Interviewer: What is the target, and where does the binder sit?

Designer: It is a DUF2283 domain-containing protein from Thermococcus. The site is a face of beta strands and adjoining loops, mixing hydrophobic and acidic side chains. The binder, a 68-residue minibinder, lays its second and third helices across it. All structures and binding effects here are computed predictions, not measurements.

Interviewer: The target sequence is: MENNVKIIDYDPLGDSLFVRIPEGEYESSVQLDDIILDMGRINSKPGVIGLEILDASKKFKISPYLLSRGVQELHAEIKIGKKEIVVSVFIRVLQRGKRKEDRMEFLASNQGLPPLNAMI

The starting binder, our first template, is: MDPEIERKFRKLLRQAVREFERTGDYKATYAKYAEKVGKLAYKLPTYEEFRRIAFEFRNKMVEAKERR

What comes of K to R at position 39 with A to L at position 54?

Designer: Predicted binding is stronger, and this variant becomes the template. On helix 2, R39 keeps the lysine's contact with target Y26 and adds a hydrogen bond to the backbone of target E27. On helix 3, L54 reaches target F18, where alanine has no lasting contact. Either gain could be responsible.

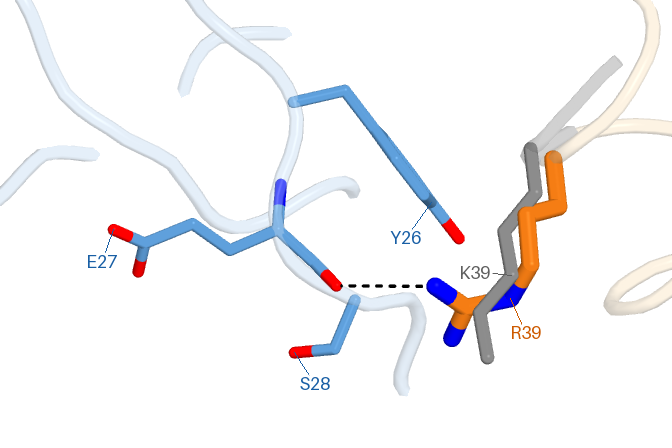
K to R at position 39 beside target Y26 and E27, with the old side chain gray, the new one orange and target residues blue. These views use one predicted model apiece and draw its polar contacts as dashes; the discussion ignores those that don't recur across predictions.

Interviewer: What about E to D at position 35 and Y to L at position 42?

Designer: The pair is expected to reduce affinity sharply, leaving no reliable bound arrangement. In the template, E35 rests on target S29, while Y42 lies against target R20, Y26, D38 and I49 and hydrogen bonds to that aspartate. Leucine lacks both ring and hydroxyl, a plausible cause, though the shorter D35 may contribute.

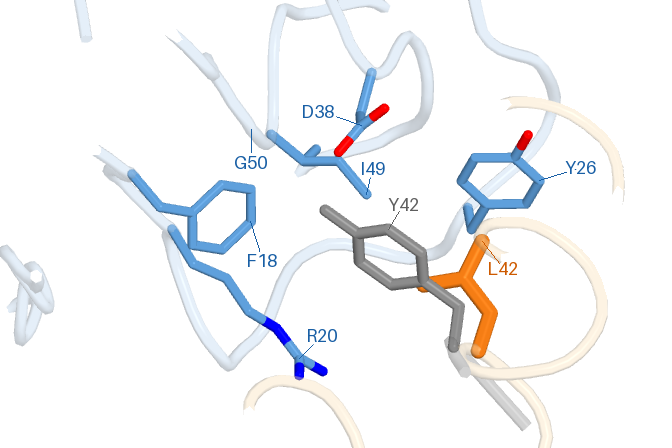
Y to L at position 42, overlaid on the template's pose, among target R20, Y26, D38 and I49.

Interviewer: And E to D at position 35, Y to H at position 47 and F to Q at position 50?

Designer: These are predicted to be very harmful, and the binder's placement becomes uncertain. On helix 3, the template's Y47 covers target I7, D9 and R20, hydrogen bonding to the aspartate, and its F50 meets target F18 and R20. Smaller, more polar replacements probably cover this patch poorly.

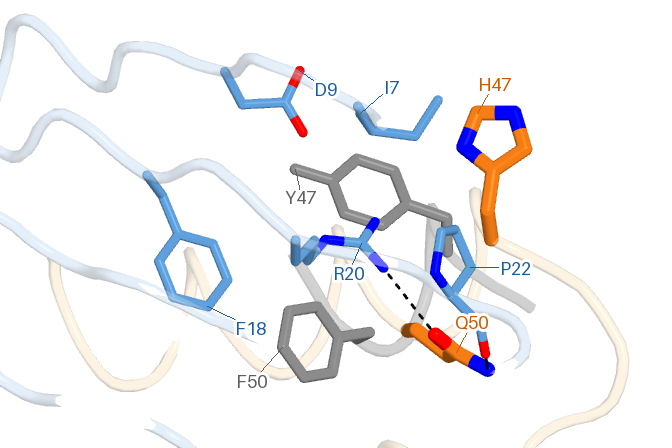
Y to H at position 47 and F to Q at position 50, near target I7, D9, F18 and R20.

Interviewer: How about Q to R at position 15 with L to A at position 54?

Designer: Predicted binding is far weaker, with no dependable pose. Alanine gives up the leucine that reaches target F18, while binder Q15, on helix 1, has no regular partner on the target. The starting design also has A54, so the contacts don't explain so large a drop.

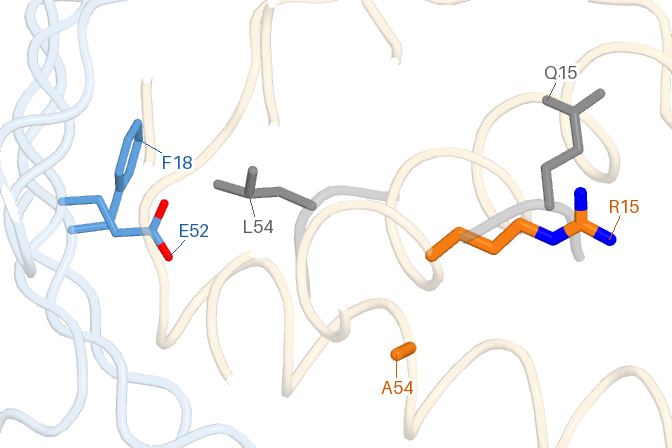
L to A at position 54 and Q to R at position 15, overlaid on the template's pose, with target F18 and E52.

Interviewer: What follows from Y to F at position 30, F to V at position 50 and R to S at position 58?

Designer: They are expected to reduce affinity greatly, and the docking is unclear. Each trims an interface residue: binder Y30 touches target L54, binder F50 meets target F18 and R20, and binder R58 forms a salt bridge with target E52. Lost packing and charge may both matter.

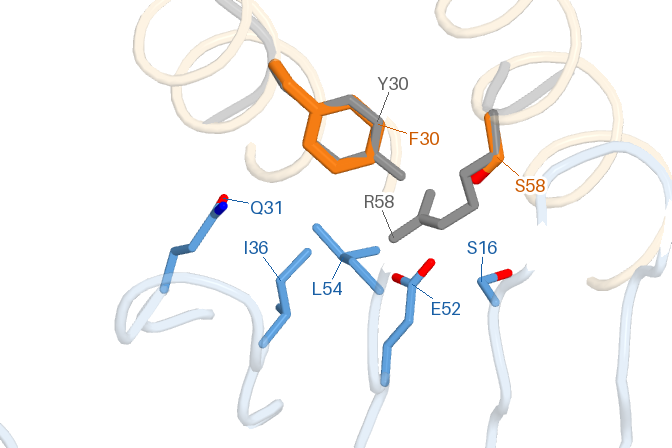
R to S at position 58 and Y to F at position 30, overlaid on the template's pose, near target E52 and L54.

Interviewer: Take Y to F at position 42, R to N at position 51 and N to A at position 59.

Designer: That set is predicted to be very harmful, yielding no trustworthy complex. It removes the groups linking binder Y42 to target D38, binder R51 to target D9, and binder N59 to the backbone of target G14. Keeping a ring at 42 apparently cannot make up for those polar links.

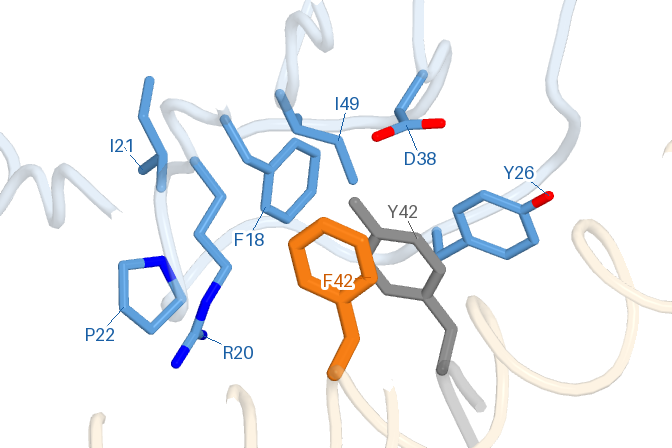
Y to F at position 42, among target R20, Y26, D38 and I49.

Interviewer: What about R to W at position 58, N to F at position 59 and V to F at position 62?

Designer: Predicted binding is much weaker, and the binder cannot be placed with confidence. The template's salt bridge to target E52 and hydrogen bond to target G14 depend on the replaced side chains, while its V62 only grazes target L13 and G14. Large aromatics may crowd that loop.

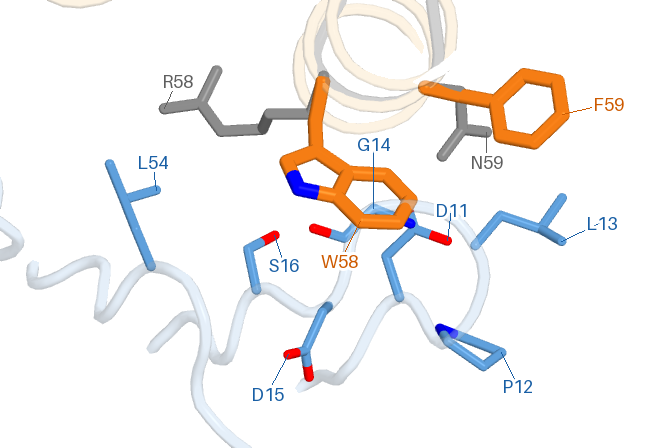
R to W at position 58 and N to F at position 59, overlaid on the template's pose, near target D11, L13 and G14.

Interviewer: And A to S at position 34, G to R at position 38 and L to R at position 54?

Designer: This variant is expected to enhance affinity greatly and becomes the template. Where glycine makes no lasting contact, binder R38 lies on target I36 and forms salt bridges with target D38 and E52. Binder R54 keeps the leucine's contact with target F18 and also pairs with target E52. Arginine probably suits this spot because its long stem covers hydrophobic surface while its tip reaches acids. Binder S34 only brushes the target, and neighboring E35 gains a hydrogen bond to the backbone of target S29.

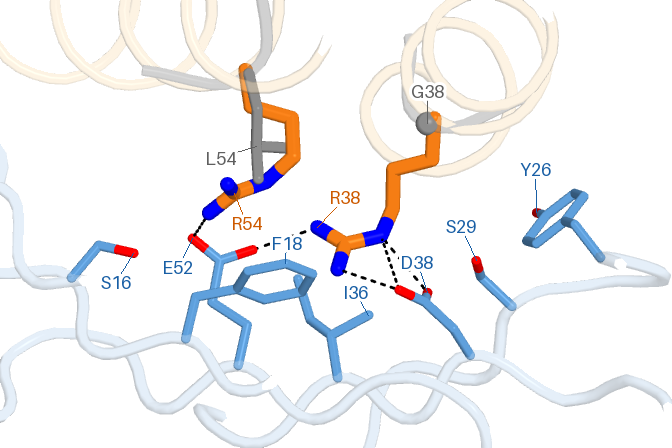
G to R at position 38 and L to R at position 54, with target F18, I36, D38 and E52.

Interviewer: How do Y to K at position 47 and R to F at position 58 fare?

Designer: Predicted binding is far weaker. Binder K47 keeps only target I7, losing target D9 and R20. In this template, R58 touches target G14 and L54, hydrogen bonds to the glycine's backbone and pairs with target D55; phenylalanine holds none of these. Binder K27, Y30 and A31 also lose contacts, suggesting that helix 2 shifts.

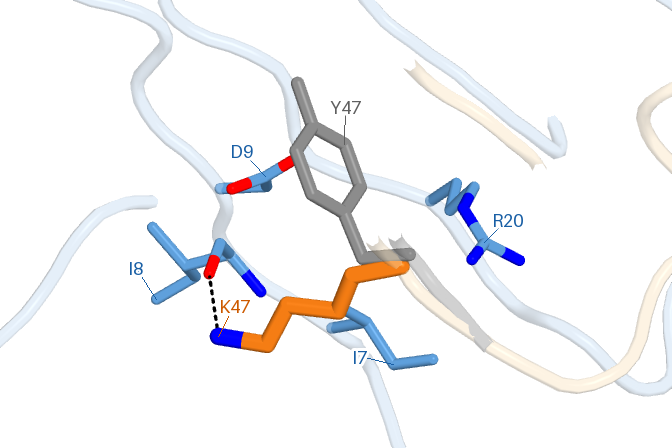
Y to K at position 47, with the old binder overlaid on the new pose, near target I7, D9 and R20.

Interviewer: What of S to L at position 34, Y to K at position 42 and R to F at position 58?

Designer: Together they are predicted to be very harmful, with no convincing bound position. Losing the tyrosine's hydrogen bond to target D38 and the arginine's salt bridge to target D55 could loosen both helices. The leucine's part is unclear.

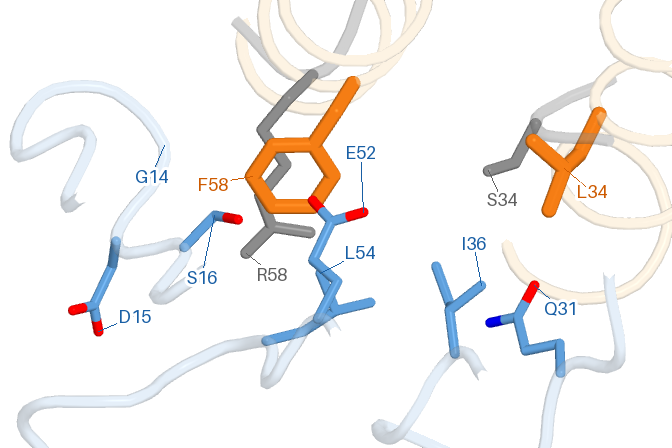
R to F at position 58 and S to L at position 34, near target G14, Q31, I36 and L54.

Interviewer: Consider E to Y at position 35, R to V at position 54 and R to W at position 58.

Designer: These are expected to reduce affinity substantially. Binder Y35 touches target S28 and S29 but loses the backbone hydrogen bond, and binder V54 no longer engages target F18 or E52. Binder W58 keeps the hydrogen bond to target G14 but cannot form the salt bridge with target D55. The added packing seems a poor trade for charge pairing.

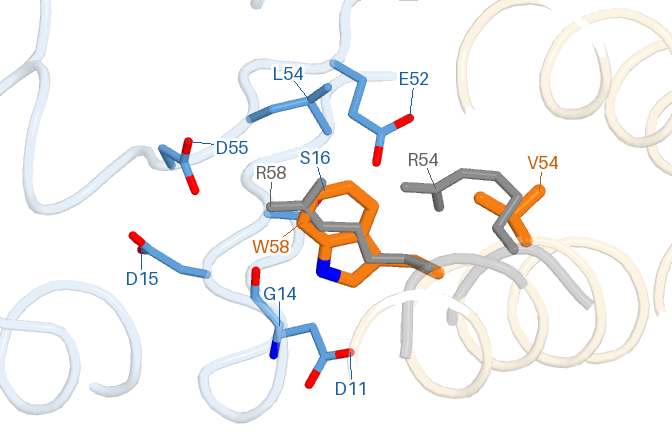
R to W at position 58 and R to V at position 54, near target G14, S16, E52 and D55.

Interviewer: What about R to A at both positions 54 and 58?

Designer: Predicted binding is weaker, though the drop is smaller than in the previous variant. The salt bridges to target E52 and D55 disappear. Binder A54 still touches target F18, and binder A58 only skims the surface. Binder Y30 gains contact with target I36 and a hydrogen bond to target E52, which may cushion the loss.

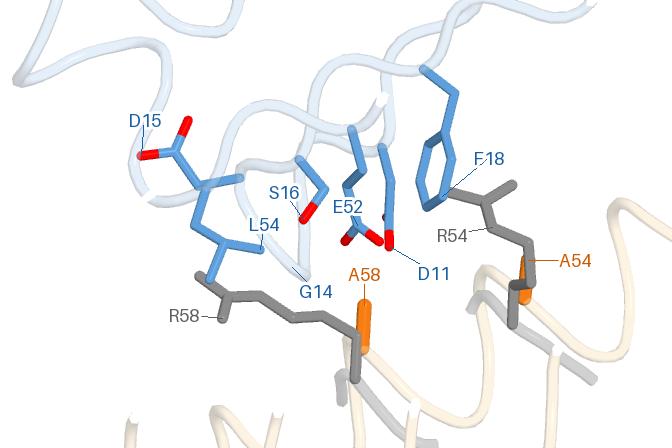
R to A at positions 54 and 58, with target G14, F18, E52 and L54.

Interviewer: And R to K at position 51, F to H at position 55 and N to R at position 59?

Designer: The combination is predicted to be helpful and becomes the template. Binder H55 stays against target D11 and adds a hydrogen bond to target D9. Binder R59 trades the hydrogen bond to target G14 for a salt bridge with target D11 and contact with target L13. Binder K51 touches target D9 without the old salt bridge, but binder R54 now supplies one. These acids appear to favor the extra polar partners, though no swap can be credited alone.

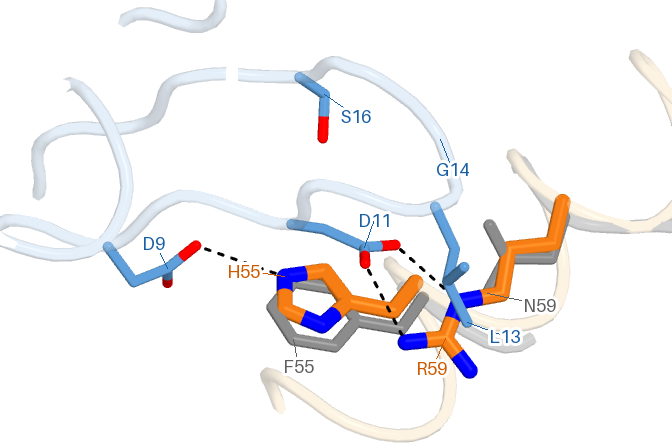
N to R at position 59 and F to H at position 55, near target D9, D11 and L13.

Interviewer: What happens with A to Y at position 31, S to Y at position 34 and E to N at position 35?

Designer: Predicted binding is much weaker. Binder Y31, Y34 and N35 make new hydrogen bonds to target D34, E52 and Q31, respectively. However, the backbone bonds to target S29 and E27 vanish, and binder Y30 leaves target L54. Large rings in place of small residues may unseat helix 2.

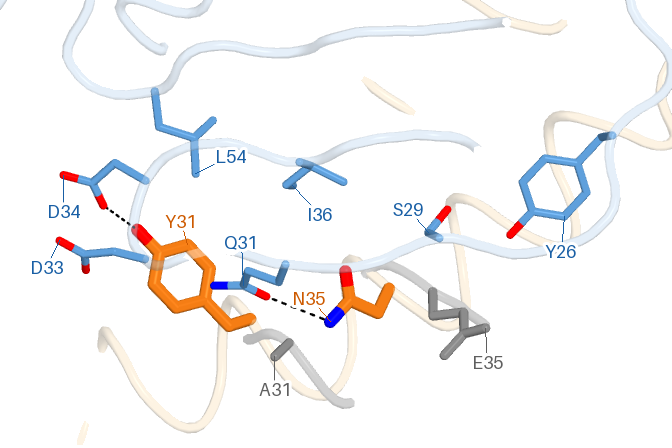
A to Y at position 31 and E to N at position 35, near target S29, Q31, D34 and L54.

Interviewer: How about S to W at position 34 and E to W at position 35?

Designer: This pair is expected to reduce affinity markedly. Binder W34 settles on target I36, but binder W35 loses the hold on target S29 and scarcely reaches target Y26. Binder A31 also parts from target Q31. This stretch may lie too close to the strands for such bulk.

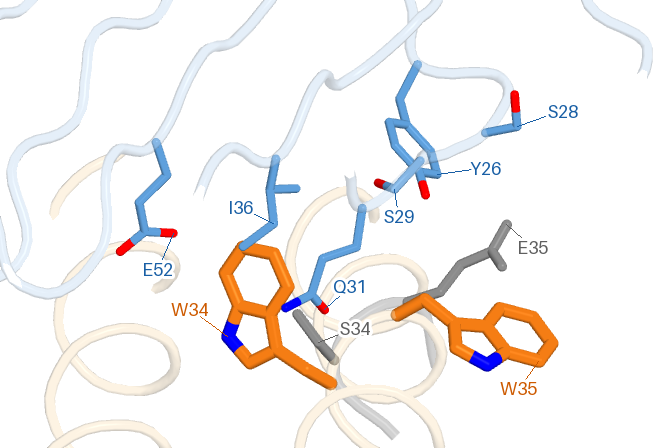
S to W at position 34 and E to W at position 35, near target Y26, S29, Q31 and I36.

Interviewer: And R to Y at position 54 with H to K at position 55?

Designer: The swaps are predicted to be very harmful. Binder Y54 lies against target F18 and E52 but loses the arginine's salt bridges to target D9 and E52. Binder K55 pairs with target D9, while binder K51 loses contact with it. One lysine apparently cannot replace an arginine spanning both acids.

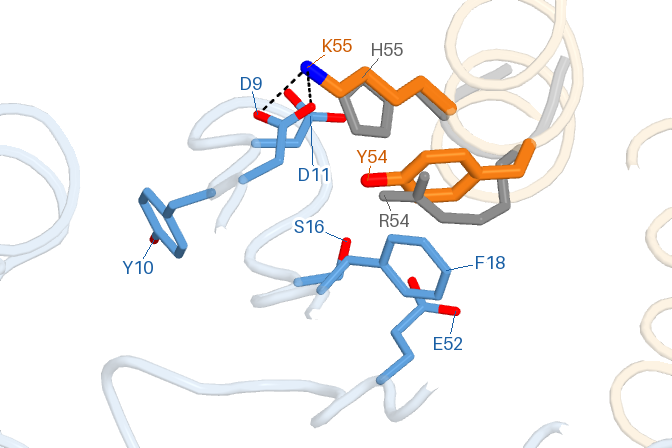
R to Y at position 54 and H to K at position 55, near target D9, D11, F18 and E52.

Interviewer: Which design comes out best overall?

Designer: The current template, whose predicted binding is far stronger than the starting design's. Its changed residues are S34, R38, R39, K51, R54, H55 and R59.

Its sequence is: MDPEIERKFRKLLRQAVREFERTGDYKATYAKYSEKVRRLAYKLPTYEEFKRIRHEFRRKMVEAKERR

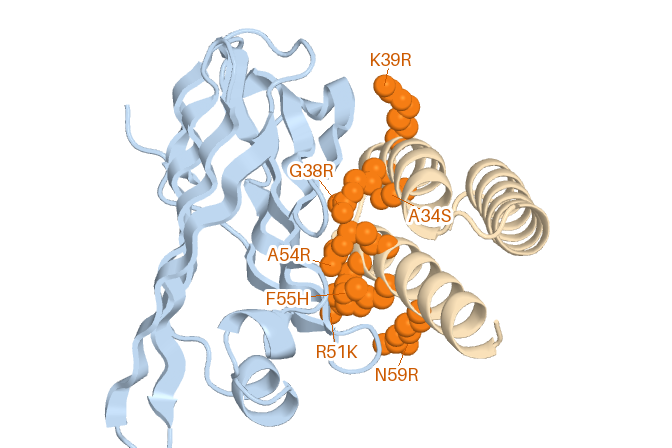
The final complex, with the target pale blue, the binder pale orange and side chains that differ from the start as orange spheres.

Interviewer: So what does this target want from a binder?

Designer: The predictions favor long, positive side chains that both pack and reach acids: binder R38 for target D38 and E52, binder R54 for target D9 and E52, binder R58 for target D55, and binder R59 for target D11. They also favor keeping the binder's aromatics Y42, Y47 and F50 around target R20, with hydrogen bonds from binder H55 to target D9 and from binder E35 and R39 to the target backbone.

Every variant combines swaps, so single-position preferences remain inferences. Still, the predictions argue against shrinking those aromatics, replacing the arginines at 54 and 58 with neutral residues, or adding bulky rings at binder positions 31, 34 and 35, even when they make new contacts.